# Nanobody mutations against a Hyphomicrobiales DUF3081 protein

The site on this DUF3081 domain-containing protein from Hyphomicrobiales posed a problem of mixed chemistry. Leucines and isoleucines lay close to charged and polar side chains, so a binder had to cover nonpolar surface without burying charges unpaired.

Target sequence: MTKPISRPRNILDILAFLESLRETNIHFSLRSSRDDSISVDFTLVGCRVEVDFFEDHIEFSYFKGDEGVERDWKIMEQLLNDHWSDD

Starting nanobody: QVQLVESGGGVVQAGGSLRLSCAASGSTSGILLMAWYRQAPGNVRRLVAAIIAKSGGSNYEDSVRGRFTISRDNAENTVSLQMNSLKPEDTAIYYCNVLQINKALGEAYQSWGQGTQVTVSS

Backbone model:
């Protein structure tokens, strides 16, 4: 059973976080929109996620703005499970 | 684009010490984080230590805490890893990594060195 990724504390944890995304085949991009932080953007099923790493903390946000229509309720179960498990 | 060159690897007996260095050249502005990773045969590459370029705050993998010290020379854009009390399980290829921003383009990216072999014999 794969353990959940530990919550990053600050930018010192960004490298381990990126490796976790790579290990699970989640494509991400890195951005810098502020002088003191790096944003990690990635897409989960139906959800775009942004995690912002600062020297002393992290912030994150997500959007459910997909354009697809889903009929497979297993997808809903996975989204709910991932949400609870990744907190 | 930054170029990273590691040096200082070699063969050492258990209990010994080595000092790894990584020189960054080229486009070195915007470096936020510098790090050392290692990869043992048959294993994935794992973070060993990281240092925040501006503040010098650092973090270590539990198995090396107290034995390894990461440091940065701001004037030379060099990150070093002092490795003391080496054990056979420290045998690996050690890689330098830099996380860097380009503020004009709003981009951030990682750069990797070629790796340097460290072999600790019993």
């Amino acid at each position: 059973m794969t353990k959940p990724i530990s919550r990053p504390r600050n930018i010192l944890d960004i490298l381990a976080f990126l490796e976790s995304l790579r290990e699970t085949n989640i494509h991400f991009s890195l951005r810098s929109s502020r002088d003191d932080s790096i944003s990690v953007d990635f897409t989960l099923v139906g959800c775009r996620v942004e995690v912002d790493f600062f020297e002393d903390h992290i912030e994150f946000s997500y959007f459910k703005g997909d354009e697809g229509v889903e009929r497979d309720w297993k997808i809903m179960e996975q989204l709910l499970n991932d949400h609870w498990s990744d907190d | 684009q930054v170029q990273l060159v590691e040096s200082g690897g070699g063969v050492v007996q258990a209990g010994g010490s080595l000092r790894l260095s990584c020189a960054a050249s080229g486009s070195t502005s915007g470096i936020l984080l510098m790090a050392w990773y290692r990869q043992a045969p048959g294993n994935v590459r794992r973070l060993v230590a990281a240092i925040i370029a501006k503040s010098g705050g650092s973090n270590y993998e539990d198995s090396v805490r107290g034995r390894f010290t990461i440091s940065r020379d701001n004037a030379e854009n060099t990150v070093s890893l002092q490795m003391n009390s080496l054990k056979p399980e420290d045998t690996a290829i050690y890689y330098c990594n830099v996380l860097q921003i380009n503020k004009a383009l709003g981009e951030a990216y990682q750069s990797w060195g070629q790796g340097t072999q460290v072999t600790v014999s019993s």

All structures and mutational effects were inferred from computational prediction, and none was measured. Numbering is sequential along each chain and follows no antibody scheme. Each trial mutated the best design so far, called the template, and was compared with it. The starting nanobody could not be placed reliably on the target, so its residues had no assignable contacts.

## Trial 1: K103R

K103R exchanged one cation for another in CDR3. The variant was expected to equal the template in binding and was not kept. Arg103 lay against target Asp35 and formed a salt bridge with it, which brought no evident advantage in this background.

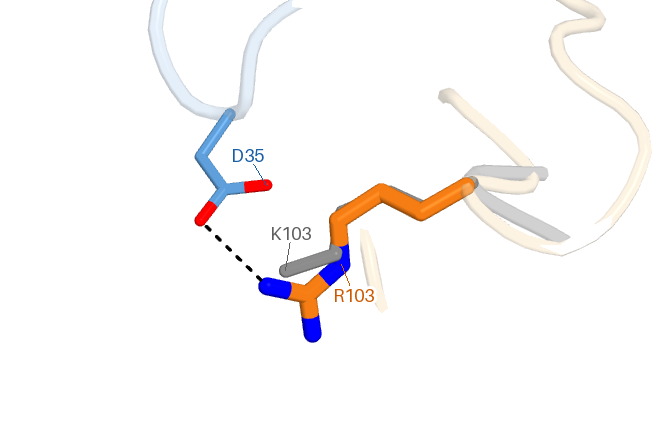
K103R near target Asp35, with the old side chain gray, the new one orange and target residues blue. Throughout, dashed lines are the polar contacts of just the one model drawn; only those that persist from model to model count as bonds in the text.

## Trial 2: G57N and N59H

These mutations placed an amide and an imidazole in CDR2. One would have expected the variant to bind about as tightly as the template, which stayed. Neither new side chain could be located with confidence.

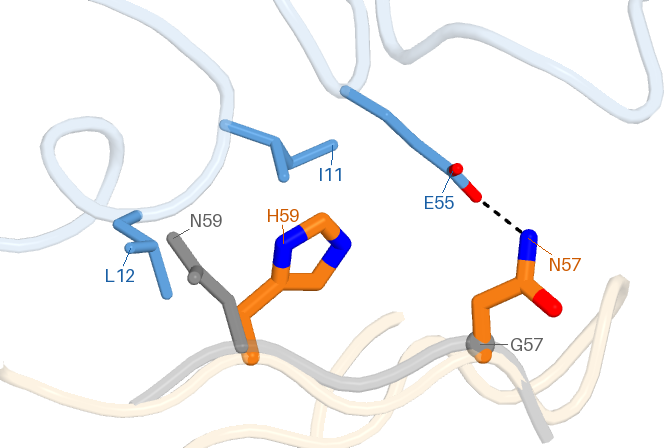
G57N and N59H with target Ile11, Leu12 and Glu55, the old binder superimposed on the new pose.

## Trial 3: S55R

S55R replaced a small CDR2 hydroxyl with a long cation. It rendered the binder neither more nor less potent in the prediction and was dropped. The pose remained uncertain, leaving no partner identifiable for the charge.

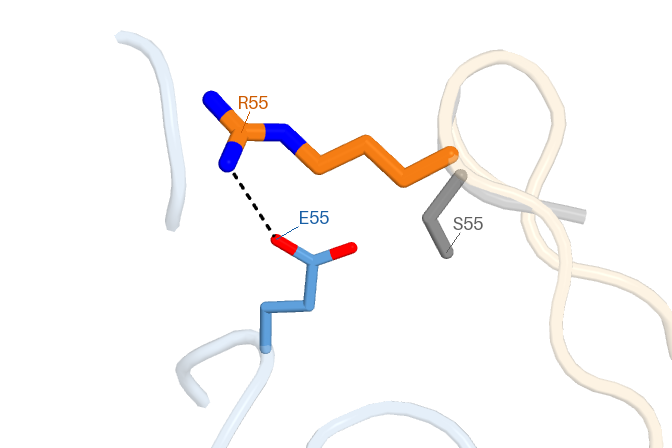
S55R with target Glu55.

## Trial 4: L33W and I52W

Two aliphatic residues, in CDR1 and CDR2, became tryptophans. The predicted consequence for complex formation was a loss, and the pair was rejected. The rings may have been too bulky, but without a dependable pose neither could be singled out.

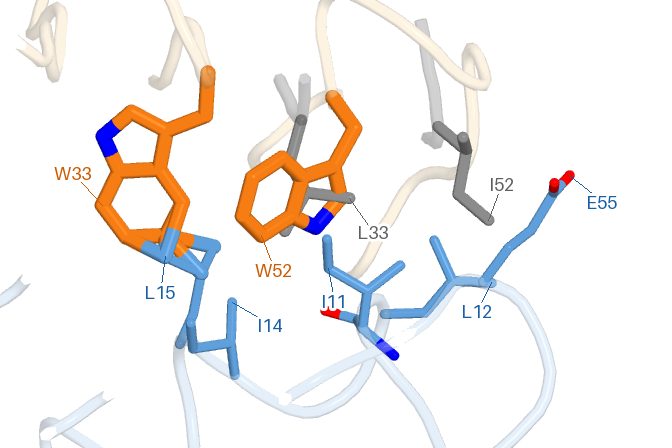
L33W and I52W with target Ile11, Leu12, Ile14, Leu15 and Glu55.

## Trial 5: N59L and A108R

N59L made a CDR2 position nonpolar, and A108R added bulk and charge to CDR3. Judged against the template, the modelled hold on the target was looser, so both were discarded. No trustworthy contacts were available to explain the decline.

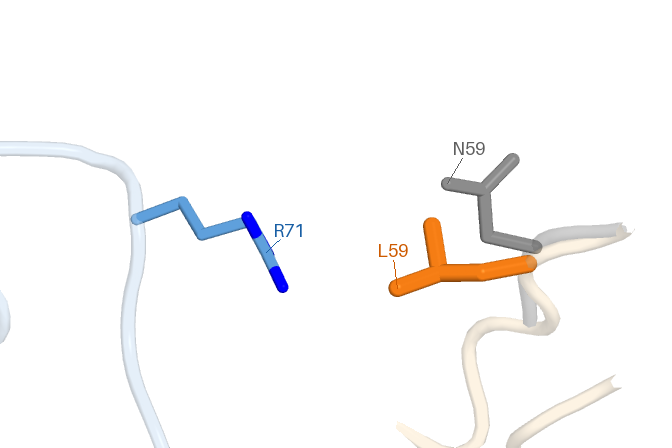
N59L with target Arg71, the old binder superimposed on the new pose.

## Trial 6: E107Y

E107Y traded a CDR3 carboxylate for an aromatic ring. The variant was expected to match the template and was not retained. Its placement was still unresolved.

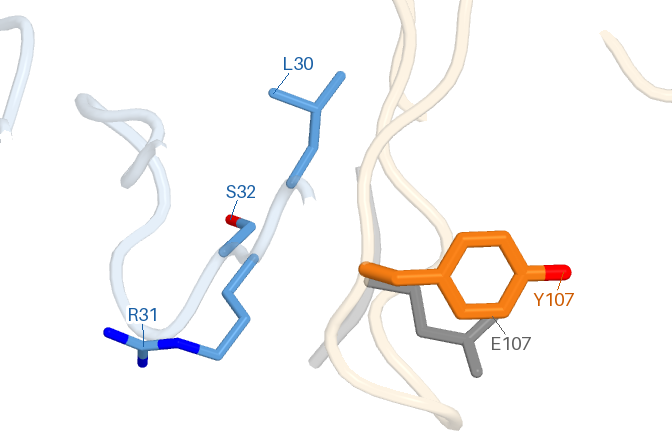
E107Y with target Leu30, Arg31 and Ser32.

## Trial 7: S55Y

S55Y put a large aromatic side chain in CDR2. Binding was predicted to be about as tight as before, and the template stayed. Like arginine at this position, tyrosine yielded no well-defined complex.

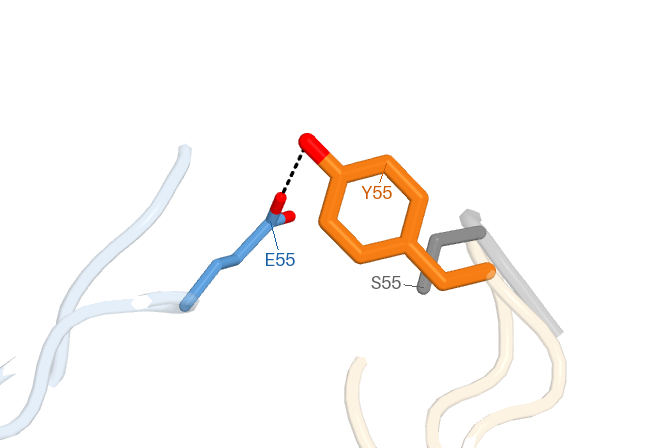
S55Y with target Glu55.

## Trial 8: L33G and L99A

These mutations cut back one leucine in CDR1 and another in CDR3. They rendered the binder less potent in the model and were rejected. Loss of nonpolar surface was a plausible cause, although the pose was uncertain and the two effects were inseparable.

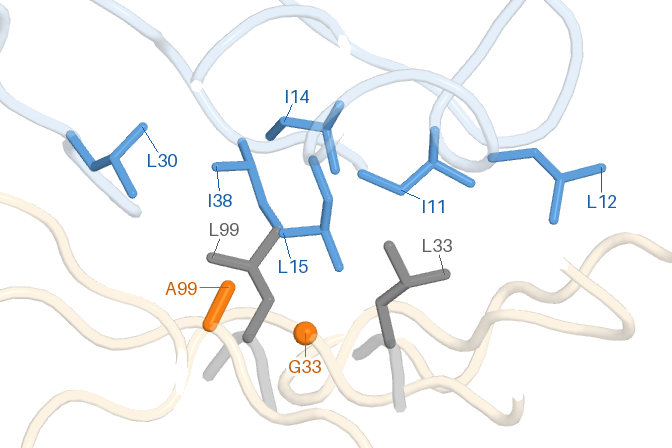
L33G and L99A with target Ile11, Leu12, Ile14, Leu15, Leu30 and Ile38.

## Trial 9: S58Y

S58Y enlarged a CDR2 serine. The computed effect on complex formation was negligible, and the mutation was dropped. Tyr58 only grazed target Leu12, probably burying too little surface to matter.

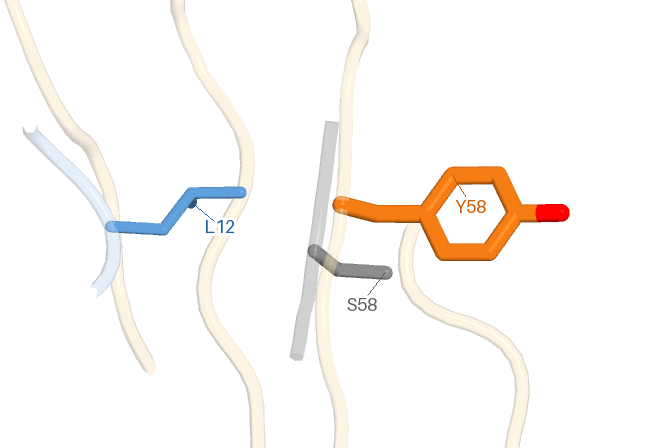
S58Y with target Leu12.

## Trial 10: L33M and I101A

L33M introduced a flexible, unbranched side chain in CDR1, and I101A shortened one in CDR3. The variant's predicted hold was firmer, and it became the template.

Met33 rested against Leu12 and Leu15 of the target helix, while Ala101 made marginal contact with target Ser32 and Ile38. Methionine may have conformed to the helix better than leucine, or alanine may have relieved crowding. Neither mutation was tested alone.

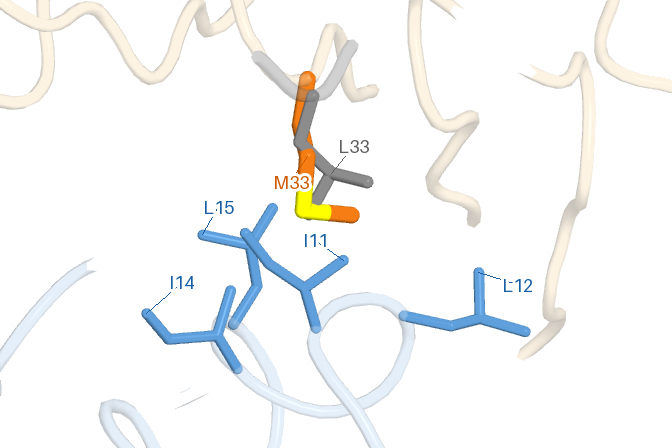
L33M with target Ile11, Leu12, Ile14 and Leu15.

## Trial 11: E107Y

In the new template, CDR3 Glu107 brushed target Arg31 and Ser32. Given E107Y, the variant was expected to bind equally well, and it was not kept. Tyr107 also reached target Leu30, but all its contacts were slight, suggesting a peripheral position.

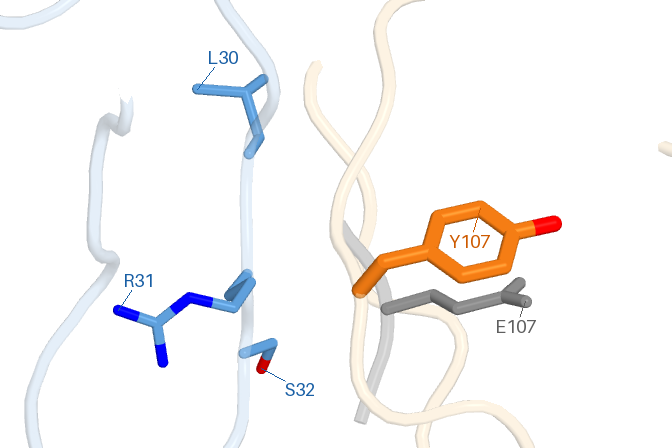
E107Y with target Leu30, Arg31 and Ser32.

## Trial 12: L32I and K103R

Before these mutations, CDR1 Leu32 lay against target Ile38, and CDR3 Lys103 formed a salt bridge with target Asp35. One would have expected the double variant to bind more tightly, and it replaced the template.

Ile32 contacted target Ile11 as well as Ile38, spanning helix and strand. Arg103 preserved the salt bridge and also pressed against Asp35, as its broad guanidinium group allows. Either could have contributed, since K103R had been tested alone only in the poorly placed starting design.

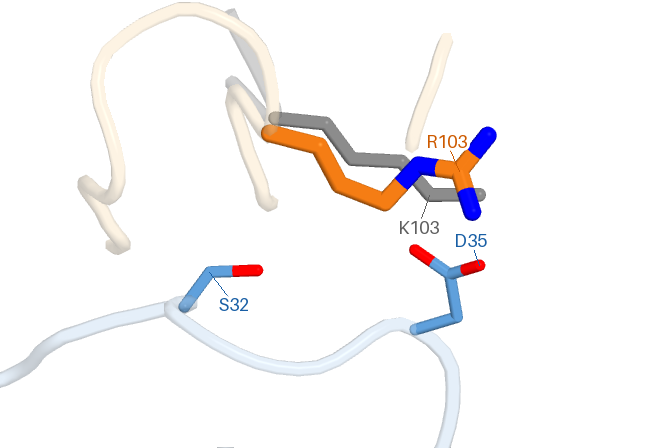
K103R with target Ser32 and Asp35.

## Trial 13: R103N and E107Q

These mutations replaced two CDR3 charges with amides. Arg103 had been paired with target Asp35, and Glu107 had lightly touched target Arg31 and Ser32. The variant was predicted to be less potent and was rejected.

Asn103 hydrogen-bonded to target Ser32 and Asp35 but lost the salt bridge and packing, whereas Gln107 kept the same faint contacts. The missing cation was the likelier cause, though this trial did not isolate it.

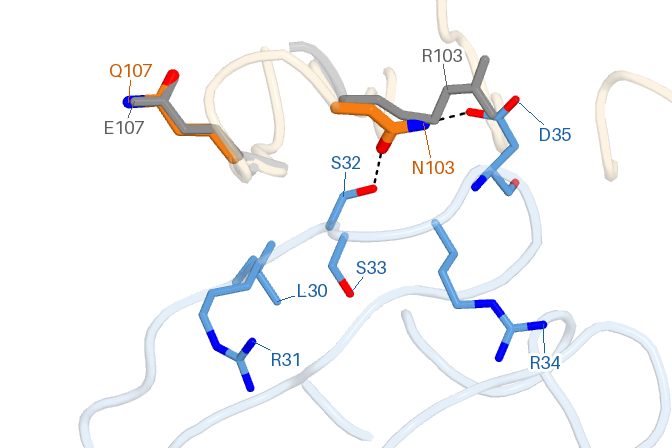
R103N and E107Q with target Leu30, Arg31, Ser32, Ser33, Arg34 and Asp35.

## Trial 14: K54N and S58A

Both mutations lay in CDR2, where Lys54 skimmed target Glu55 and Ser58 skimmed target Leu12. The predicted consequence was no real difference, and the template stayed. Asn54 and Ala58 made the same marginal contacts, suggesting that little depended on either position. Elsewhere, binder Arg103 gained a hydrogen bond to target Ser32.

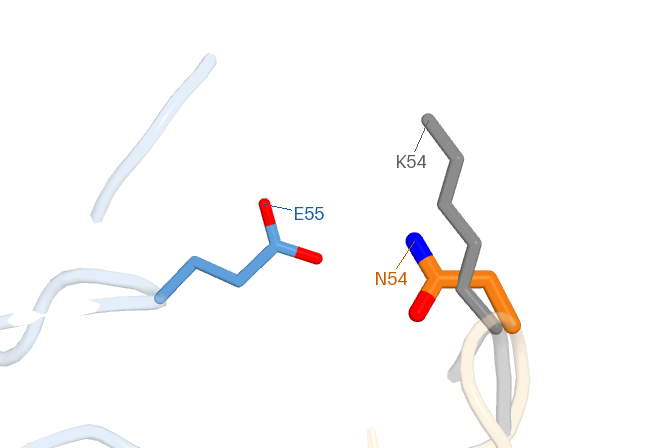
K54N with target Glu55.

## Trial 15: E107Q

E107Q alone neutralized the CDR3 glutamate at the edge of target Arg31 and Ser32. The modelled hold was neither firmer nor looser, and the mutation was not kept. Gln107 retained those light contacts, and binder Arg103 again bonded to target Ser32. This result pointed to R103N as the source of the loss in trial 13.

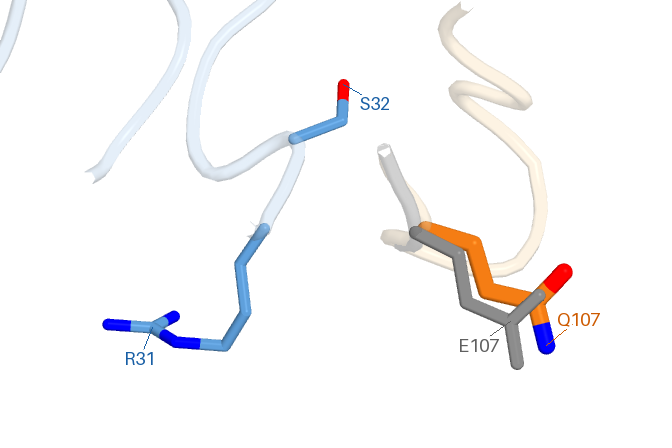
E107Q with target Arg31 and Ser32.

## Trial 16: I32V

I32V removed one carbon from the CDR1 residue contacting target Ile11 and Ile38. The variant was expected to equal the template, which was retained. Val32 reached both isoleucines, so the smaller beta-branched side chain apparently sufficed. The bond from binder Arg103 to target Ser32 recurred, again without evident benefit.

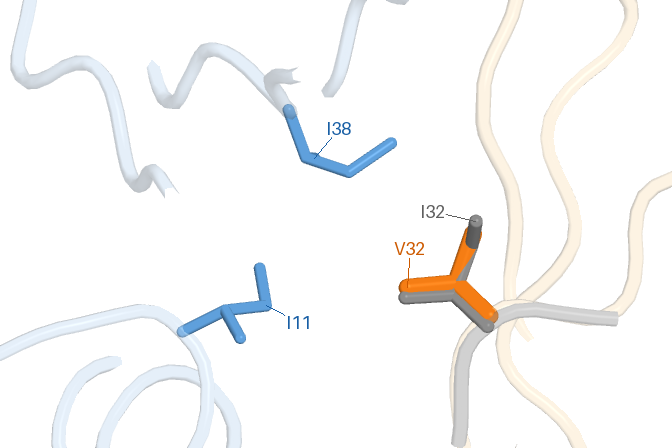
I32V with target Ile11 and Ile38.

## Trial 17: A50W

A50W greatly enlarged a CDR2 residue that had scarcely reached target Leu12 and Leu15. The variant was predicted to bind more tightly and became the template.

Trp50 lay against target Leu15 and hydrogen-bonded to the backbone of Leu12. The indole probably filled space left by alanine while satisfying its own NH group. The surrounding interface also shifted: framework Tyr37 gained packing and a hydrogen bond with target Glu19, and binder Arg103 bonded to target Ser32. Binder Met33 lost a contact with target Ile11, and the backbone of binder Leu47 lost its hydrogen bond to Glu19.

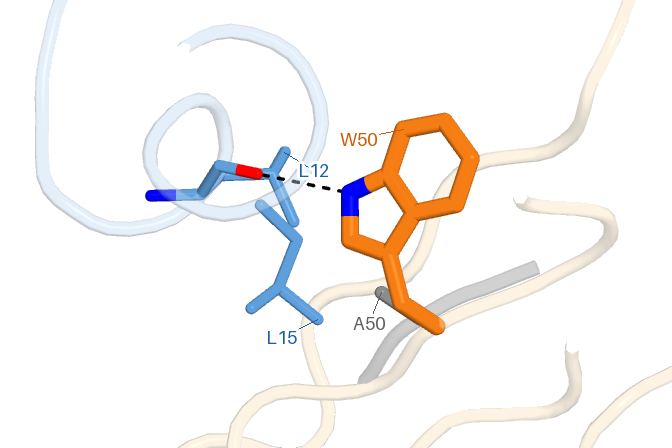
A50W with target Leu12 and Leu15.

## The design with L32I, L33M, A50W, I101A and K103R

The best design overall carried these five mutations. Its predicted binding was far stronger than that of the starting nanobody, although its interface was modelled with only moderate confidence.

Final nanobody: QVQLVESGGGVVQAGGSLRLSCAASGSTSGIIMMAWYRQAPGNVRRLVAWIIAKSGGSNYEDSVRGRFTISRDNAENTVSLQMNSLKPEDTAIYYCNVLQANRALGEAYQSWGQGTQVTVSS

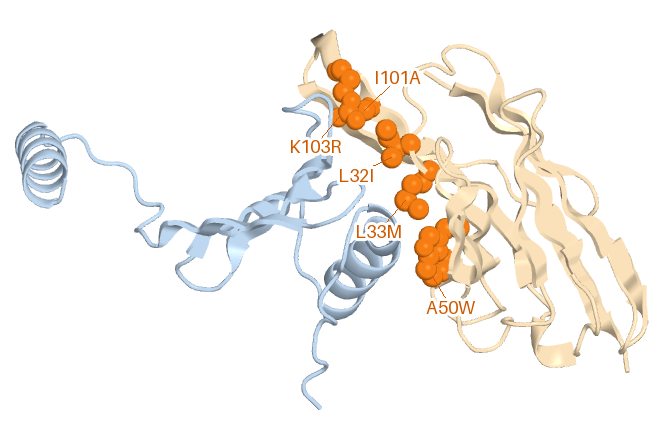
The final complex, with the target pale blue, the binder pale orange and side chains differing from the start as orange spheres.

## What the target wanted from a binder

The predictions favored nonpolar coverage of the target helix from Ile11 to Ala16, supplied by binder Ile32, Met33, Leu47, Trp50, Ile52 and Leu99. Position 32 accepted isoleucine or valine, position 33 did best with methionine (alongside Ala101), and position 50 suited a large ring able to donate a hydrogen bond.

At the target's acidic loop, they favored a long cation at binder position 103. In the final model, Arg103 lay against target Asp35 and hydrogen-bonded to Ser32 and the backbones of Arg34, Asp35 and Ser37. Nearby, binder Gly106 made a backbone hydrogen bond with target Ser32, and binder Ala108 fitted against target Leu30, Arg31 and Ile38.

Polar pairs completed the interface, joining binder Tyr37, Arg46, Gln110 and Lys54 to target Glu19, Glu23, Arg22 and Glu55, respectively. The first three were never varied, and Lys54 had seemed dispensable in an earlier template.

The predictions disfavored replacing Arg103 with a short neutral amide, and also the pairs L33W with I52W, L33G with L99A, and N59L with A108R. The substitutions tried at binder positions 55, 58 and 107 offered no predicted gain.